The target is N-(5'-phosphoribosyl)anthranilate isomerase from Rhodobacterales, or possibly one domain of it, and the binder is an antibody Fv.

Target sequence: MQTLPHPDQARRWLEQIFATRAVQRGAVVRRSIAWVDREVGKERFLTEMRRRNFHVIETADQFVVVCHNGPIRLLF

Starting design: VH: EVQLVESGGALVQPGRSLRLSCAASGFTFSKYFMHWVRQAPGKGLEWVSGIMPNGQIAGYADSVKGRFTISRDNAKNSLYLQVNSLRAEDTALYYCVKLPVPSKGSDDEENLISYWGQGTLVTVSS VL: DIVMTQFPLSLPVTPGEPASISCRSSQSVVDDDGYNDLDWYLQKPGQSPQLLIYLASNRASGVPDRFSGSGSGTDFTLKISRVEAEDVGVYYCMQNNLAPTFGQGTRLEIK

Structure prediction before any mutation:
């Protein structure tokens, strides 16, 4: 069960990630799972990424966000 | 020929609201993030807000949070800024802006270009 | 937020001489792909800003080669090898590794 971070903290982070040059060009960005859990909350993070039609991959210690809705293919 | 034409700026009293508009032409408006940037008379540039191609909000500057709302209509190639609860410090020329989105690889030429309108003036005075 | 600090704020220059403008960020502007997300703009008197340099060192289309940008991380420089009268205006650096922020501007004037 995950706790949600304070709304002001989540809003601050959302302003920082979605206005970046990398997101604007549809790049791949990475964020620590631990940081997301603490500052944003996993459920809220995934909801916001899904709303924007981004792809999200969970690794051992990072979320990998593909900042576009184009097709992706896992090769192995 | 690319054009960004802002409108809706006016002289208003503190606490009033305005709706700023920007009509875009000559580039693929629906592909890009769009932004508002303002410049107080005799002052520097301040980013105000940005919006994604799909209409999701990219962000707001701290100085305008809770008072301003950015939106777009891709069918009309138009960008908007609803500016509420206006204060004297909001007095500025408001620009409609497409920022460059280059990468190290080969880019569409349009990605590399930054487009700015002429601005629309908002004056907040008693 | 990344604070961008420019110096000098005022730069009087004799025509034909070089000019140099510095920009320092409060934290790194290098993104996950290794780009320096730092651009330079010129606002000529009475005009809207125009892009000069993107990604720290790339000249925008139509910008004369007397303009060059350099630097990485937190420290960046815009150089004009020989200042011309048409170069008068206010120069801004802008970072976009986070939400966009601009430096205060450097006013370049002919003395």
């Amino acid at each position: 069960m995950q706790t949600l971070p304070h709304p002001d903290q989540a809003r601050r982070w959302l302003e920082q990630i979605f206005a970046t040059r990398a997101v604007q060009r549809g790049a791949v960005v990475r964020r620590s799972i631990a940081w997301v859990d603490r500052e944003v909350g996993k459920e809220r993070f995934l909801t916001e990424m899904r709303r924007r039609n981004f792809h999200v991959i969970e690794t051992a210690d990072q979320f990998v966000v593909v900042c576009h809705n184009g097709p992706i293919r896992l090769l192995f | 020929e690319v054009q960004l034409v802002e409108s809706g700026g006016a002289l208003v009293q503190p606490g009033r609201s305005l709706r700023l508009s920007c009509a875009a032409s000559g580039f693929t408006f629906s592909k890009y993030f769009m932004h508002w940037v303002r410049q107080a008379p005799g002052k520097g540039l301040e980013w105000v807000s940005g919006i994604m191609p799909n209409g999701q909000i990219a962000g707001y500057a701290d100085s305008v949070k809770g008072r301003f709302t950015i939106s777009r209509d891709n069918a009309k190639n138009s960008l908007y800024l609803q500016v509420n609860s206006l204060r004297a410090e909001d007095t500025a020329l408001y620009y409609c802006v497409k920022l460059p989105v280059p990468s190290k690889g080969s880019d569409d030429e349009e990605n590399l270009i930054s487009y700015w309108g002429q601005g629309t003036l908002v004056t907040v005075s008693s | 937020d990344i604070v961008m600090t420019q110096f000098p704020l005022s730069l009087p220059v004799t025509p034909g001489e070089p000019a140099s403008i510095s920009c320092r960020s409060s934290q790194s502007v290098v993104d996950d792909d290794g780009y320096n997300d730092l651009d330079w703009y010129l606002q000529k008197p009475g005009q809207s800003p125009q892009l000069l340099i993107y990604l720290a060192s790339n000249r925008a289309s139509g910008v004369p080669d007397r303009f060059s940008g350099s630097g990485s991380g937190t420290d960046f420089t815009l150089k004009i090898s020989r200042v011309e009268a048409e170069d008068v205006g206010v120069y801004y650096c802008m970072q976009n590794n986070l939400a966009p922020t601009f430096g205060q501007g450097t006013r370049l004037e002919i003395k």

Every structure and binding effect here is a computed estimate, and only experiments could confirm it. Numbering runs sequentially along each chain, not by an antibody scheme. Binder residues are called heavy or light, and residues with neither label belong to the target.

How does the starting design sit? It covers a largely helical stretch from R12 to R25. In the middle, light N96 hydrogen-bonds to R21, Q24 and the backbone of A19, while heavy F33 lies against V23 and Q24, and heavy H35 hydrogen-bonds to Q24. Light D39 forms a salt bridge with R21, and light D31 and D33 both pair with R25. Farther out, light D32 reaches a strand at R30, CDR-H2 rests on R51, R52 and F54, and heavy D62 and K65 pair with R12 and E15. Each mutant is compared with the parent, meaning the best design so far.

Can you say whether light D32S raises binding? It doesn't; it lowers it in the prediction. The aspartate, in CDR-L1, hydrogen-bonds to the backbone of R30, whereas serine loses that bond and only grazes V29. A short, neutral side chain is probably a poor substitute for an acid beside a strand bearing two arginines.

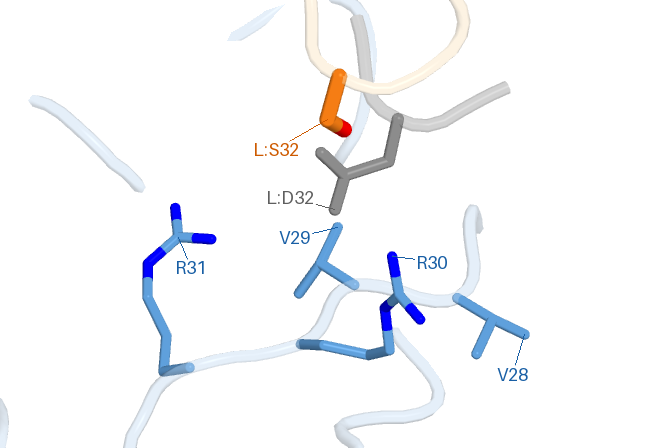
Light D32S beside target V28 to R31, with the old side chain in gray, the new one in orange and target residues in blue. Throughout, dashed lines are the polar contacts of just the one model drawn; a bond that most other predictions lack is treated as absent in the text.

Is the heavy F33R mutant predicted to bind the target more strongly? No, it appears to bind far more weakly. The phenylalanine, in CDR-H1, rests against V23 and Q24. With arginine the complex cannot be modelled reliably, so we have no new contacts to read. Plausibly, a flexible, charged chain cannot replace a flat ring on this uncharged patch.

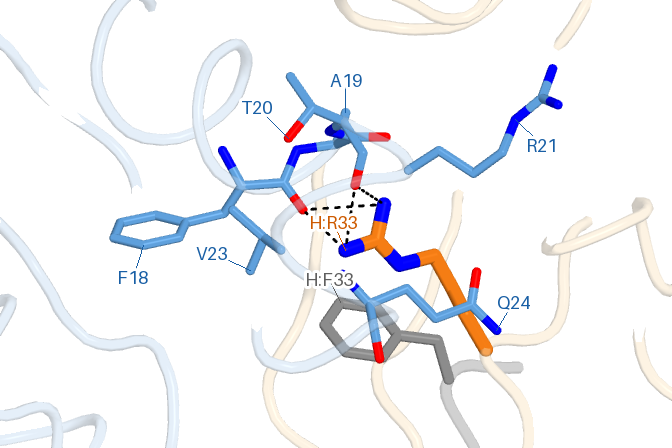
Heavy F33R with target F18 to R21, V23 and Q24.

How would light D32E change the binder's engagement with the target? It leaves predicted engagement about unchanged, and the parent stays. Glutamate keeps the hydrogen bond to the R30 backbone, leans on V29 and forms a salt bridge with R31. Those additions bring no clear gain, but the position seems to accept an acid of either length.

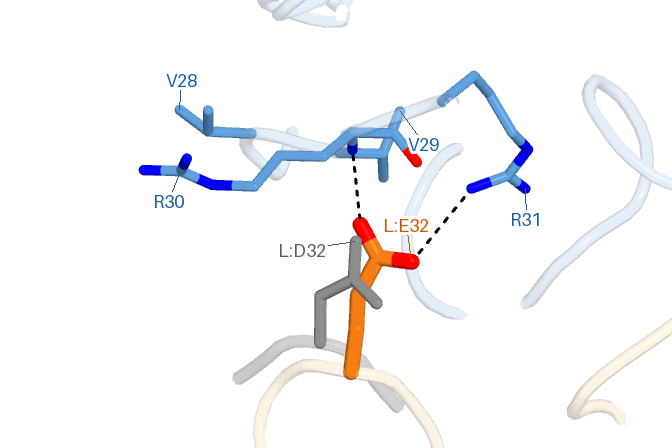
Light D32E next to target V28 to R31.

Would light D32T be a step backward for this binder? Yes, modelled binding worsens. Threonine gives up the backbone hydrogen bond and merely brushes R30, and a new contact between heavy M52 and F18 does not make up for it. As with serine, a hydroxyl seems unable to do the work of a carboxylate.

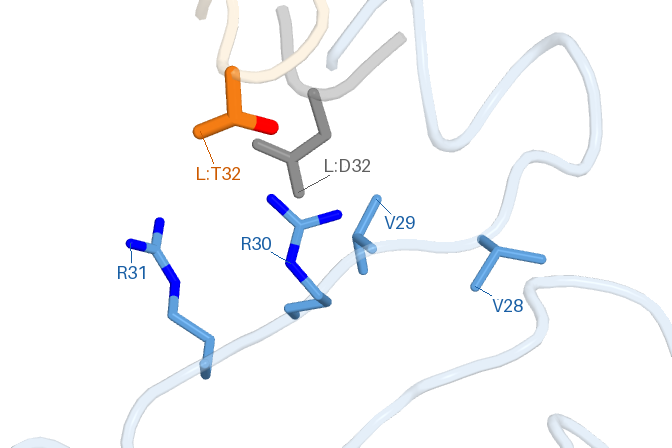
Light D32T alongside target V28 to R31.

May I ask whether light L98G is bad news for binding? No, it's good news in the prediction, and this mutant becomes the parent. The leucine, in CDR-L3, only skims Q16, A19 and T20, and glycine does the same, so the contacts at this position don't explain the gain. Nearby, however, light N96 now rests against T20. Perhaps losing the side chain, or gaining backbone freedom, lets the loop settle better.

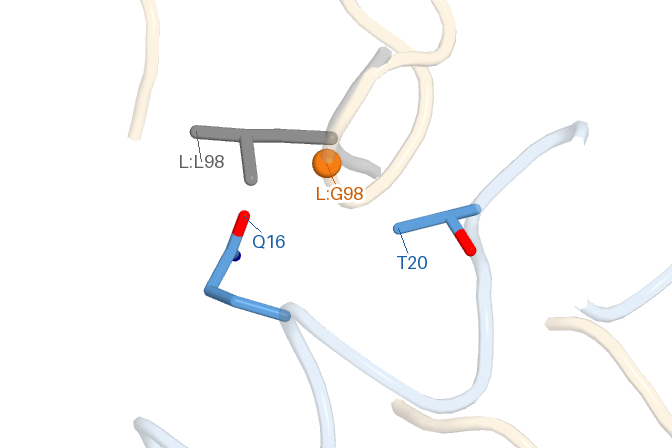
Light L98G near target Q16 and T20.

Can you tell whether heavy Q56Y raises binding? It doesn't; predicted binding is essentially flat, so we keep glutamine. In CDR-H2, that glutamine lies against R51 and R52, and tyrosine lies against the same pair. An aromatic ring can make a good partner for arginine, but here it seems only to match the amide.

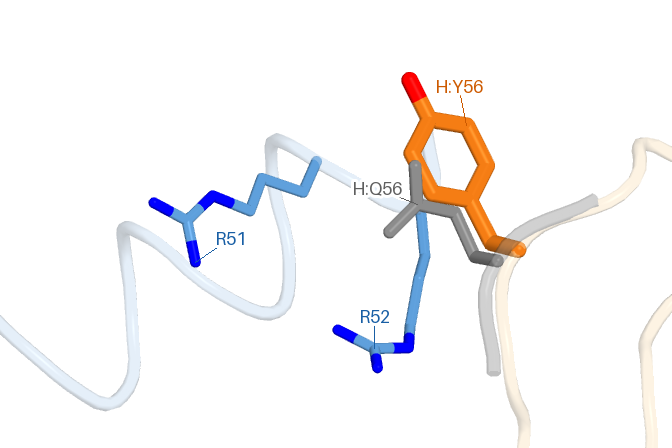
Heavy Q56Y with target R51 and R52.

Is the heavy Q56R mutant expected to bind more strongly? No, it appears to bind more weakly. Arginine loses the contact with R52 and hardly reaches R51. Since neutral glutamine and tyrosine both fit, the likely trouble is a positive charge placed next to two others.

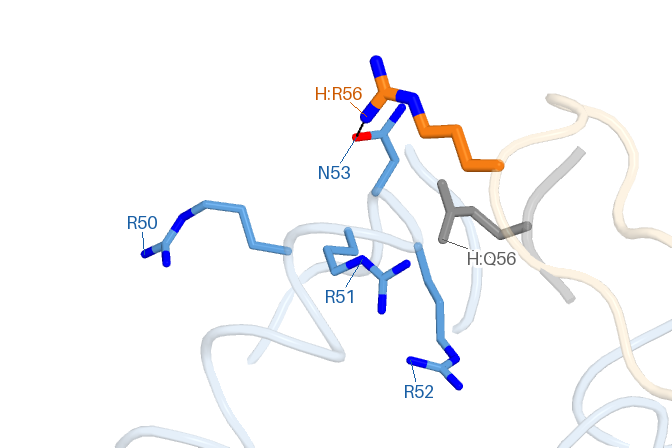
Heavy Q56R facing target R50 to N53.

How would light N96S change engagement with the target? It weakens it in the model. The asparagine, in CDR-L3, hydrogen-bonds to the A19 backbone, R21 and Q24, and also rests on T20 and R21. Serine keeps the interactions with R21, including a bond between the two backbones, but lets go of A19, T20 and Q24. An amide can donate and accept several hydrogen bonds at once, and a short hydroxyl probably cannot span the same partners.

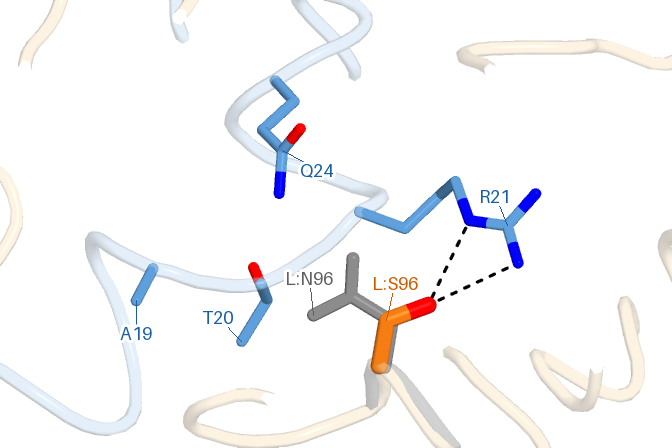
Light N96S among target A19, T20, R21 and Q24.

Would light A99V be a step backward? No, it is a predicted step forward, and the new parent carries it along with light L98G. The alanine, also in CDR-L3, holds Q16 through a backbone hydrogen bond. Valine keeps that bond and adds close contact with E15, Q16 and A19. Its two extra methyl groups apparently fill space against the helix that alanine leaves open.

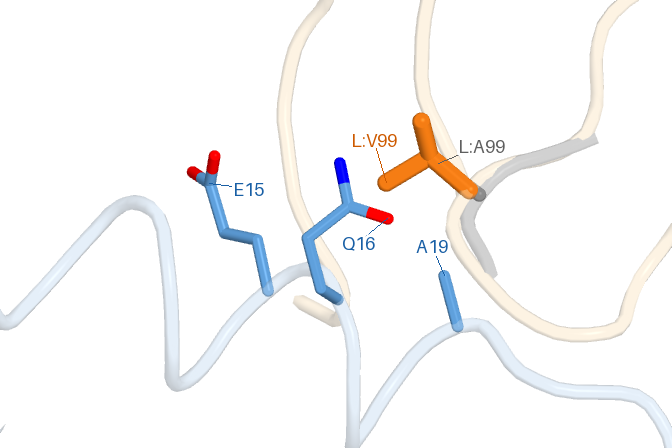
Light A99V against target E15, Q16 and A19.

If you don't mind my asking, is light N96Q bad news for binding? Yes, the prediction says it is. Glutamine still lies against R21 and keeps the backbone-to-backbone bond, but it loses the other hydrogen bonds and the contact with T20. The bond from heavy H35 to Q24 goes too, as does the contact between light V99 and A19. In exchange, heavy M52 meets F18, heavy P102 meets R21 and light D37 forms a salt bridge with R21, yet these fall short. Taken with serine, this suggests that the site needs an amide at just asparagine's reach.

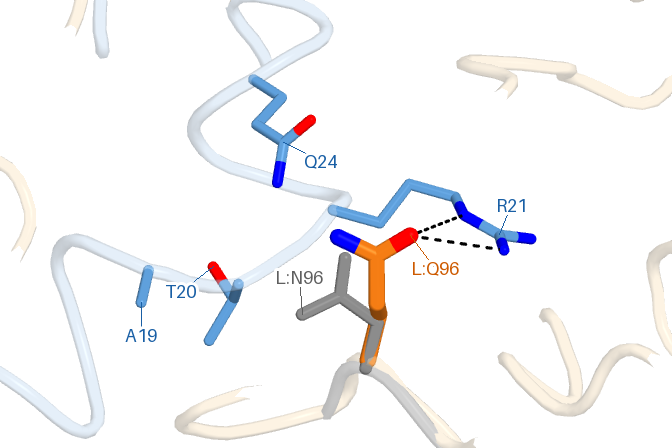
Light N96Q among target A19, T20, R21 and Q24.

Can you say whether heavy P100V raises binding? It doesn't; computed binding stays about level, and proline is retained. This CDR-H3 residue hydrogen-bonds to R21 through its backbone, and valine makes the same bond. That may be why exchanging one compact nonpolar side chain for another matters so little.

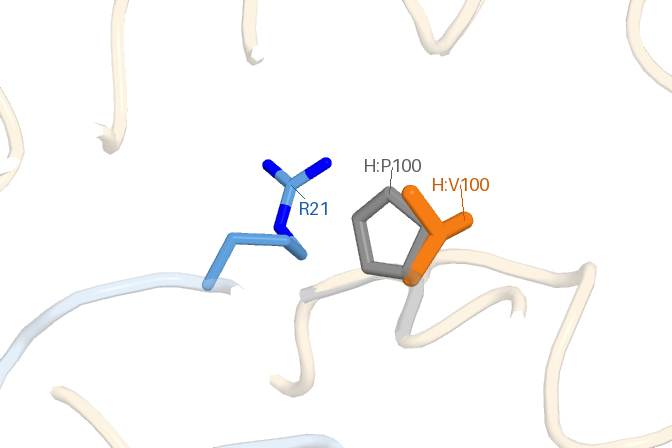
Heavy P100V beside target R21.

Is the light V99G mutant predicted to bind more strongly? No, it appears to bind much more weakly. The backbone bond to Q16 survives, but the side-chain contacts with E15, Q16 and A19 vanish, and light N96 loses a hydrogen bond to R21. Glycine helps one position earlier in this loop, whereas here valine beats both smaller residues, which points to a need for nonpolar bulk.

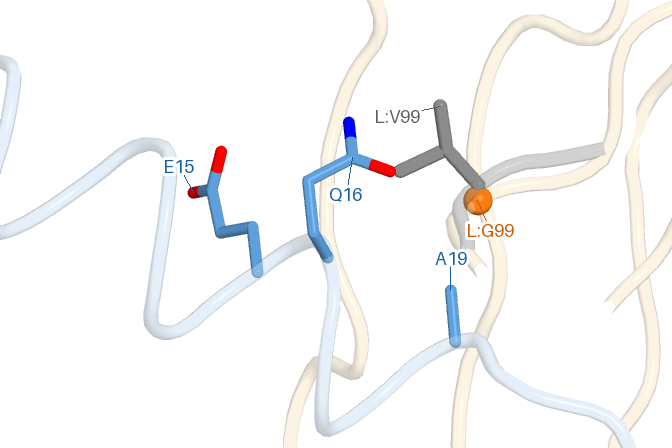
Light V99G at target E15, Q16 and A19.

How would light P100E change engagement with the target? It sharply weakens predicted engagement. This proline, in CDR-L3, scarcely meets A19, while glutamate presses against it and hydrogen-bonds to Q24. But heavy A58 loses its own contact with A19, and light N96 loses a hydrogen bond to R21. The proline may serve mainly to hold the loop in shape, and a charge may be costly so near the middle of the interface.

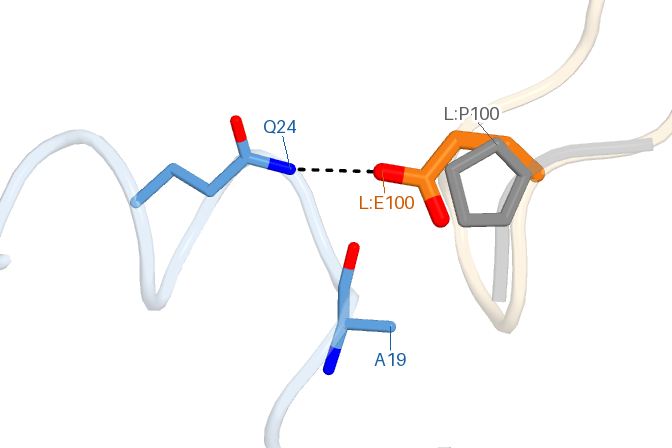
Light P100E with target A19 and Q24.

Would heavy G59R be a step backward? Yes, expected binding worsens greatly. The glycine, in CDR-H2, makes only a glancing contact with E15, and you might imagine arginine forming a salt bridge there. The mutant yields no trustworthy pose, however, so its contacts are unknown. One reasonable guess is that the helix leaves no room for so large a side chain.

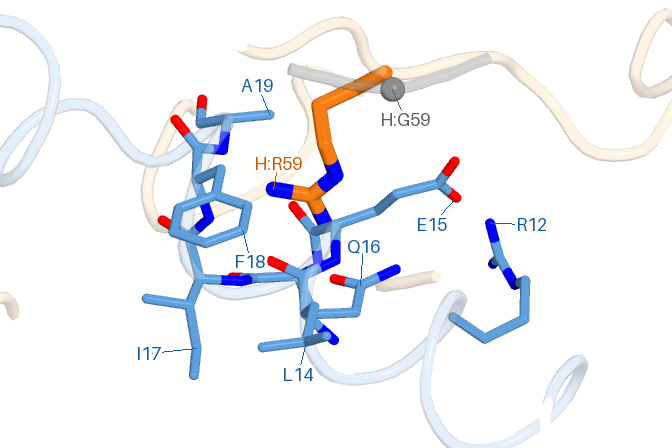
Heavy G59R, with the mutant laid onto the parent's pose, near target R12 and L14 to A19.

May I ask whether light D32R is bad news for binding? Yes, very bad news in the prediction. In the current parent, the aspartate rests on V29, hydrogen-bonds to the R30 backbone and forms a salt bridge with R31. Arginine keeps only faint contact with R30 and R31. Elsewhere, heavy I57 loses its bond to R52, heavy V101 comes off R25 and light N96 comes off T20, although heavy M52 gains F18 and heavy P102 gains a backbone bond to R25. Charge offers a consistent reading of this position: the acids do best, the neutral residues worse and the base far worse.

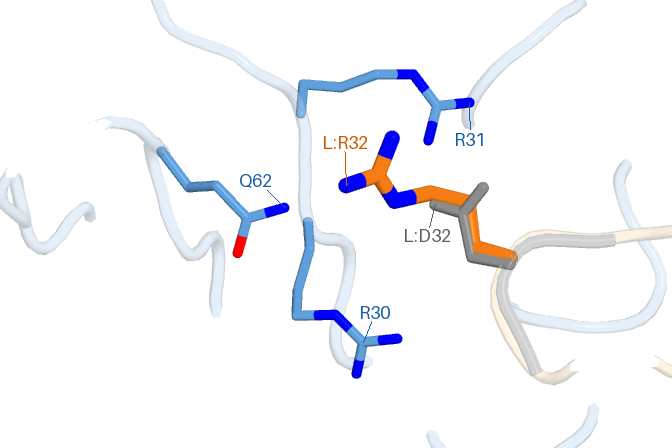
Light D32R, with the parent laid onto the mutant's pose, near target R30, R31 and Q62.

Can you tell whether heavy S103Q raises binding? It doesn't; predicted binding barely moves, and serine stays. In CDR-H3, serine only just reaches R25, while the longer glutamine hydrogen-bonds to its backbone. The new bond may do little more than repay the cost of ordering a flexible side chain and displacing water.

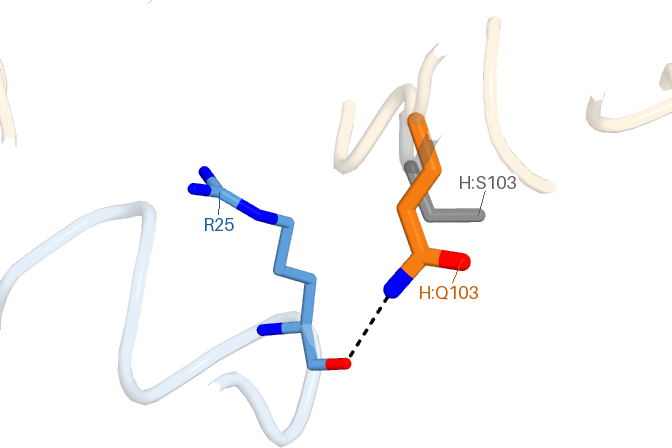
Heavy S103Q next to target R25.

The best design overall carries light L98G and light A99V, both in CDR-L3. It is predicted to bind far better than the starting design, and its interface is modelled with confidence.

Final design: VH: EVQLVESGGALVQPGRSLRLSCAASGFTFSKYFMHWVRQAPGKGLEWVSGIMPNGQIAGYADSVKGRFTISRDNAKNSLYLQVNSLRAEDTALYYCVKLPVPSKGSDDEENLISYWGQGTLVTVSS VL: DIVMTQFPLSLPVTPGEPASISCRSSQSVVDDDGYNDLDWYLQKPGQSPQLLIYLASNRASGVPDRFSGSGSGTDFTLKISRVEAEDVGVYYCMQNNGVPTFGQGTRLEIK

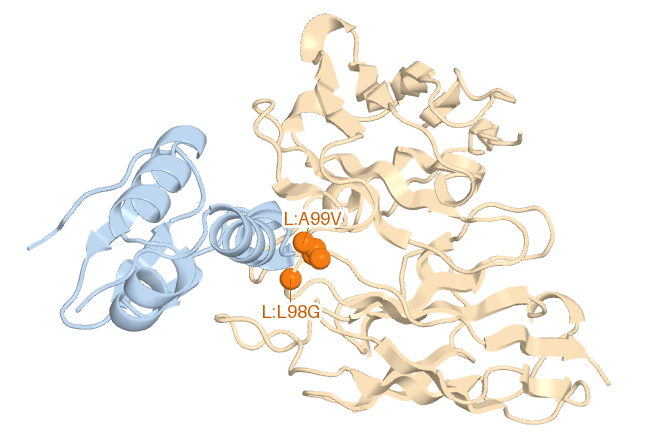
The whole final complex, with the target in pale blue, the binder in pale orange and the side chains that differ from the start as orange spheres.

So what does this target want from a binder? The predictions favor a close fit between CDR-L3 and the stretch from E15 to Q24. That means asparagine at light 96 for its web of hydrogen bonds, glycine over leucine at light 98, a compact nonpolar valine at light 99 and proline over glutamate at light 100. On the heavy chain, they favor keeping the aromatic F33 against V23 and Q24, and the tiny G59 beside E15.

Around that center, the modelled interface meets the target's arginines with acids. Light 32 does best as aspartate or glutamate, while light D31, D33 and D39, which are untested here, pair with R25 and R21. Heavy 56, 100 and 103 each tolerate an uncharged replacement without clear gain. The predictions argue against arginine at light 32 or heavy 33, 56 and 59, against shortening or lengthening light N96, and against trimming light V99.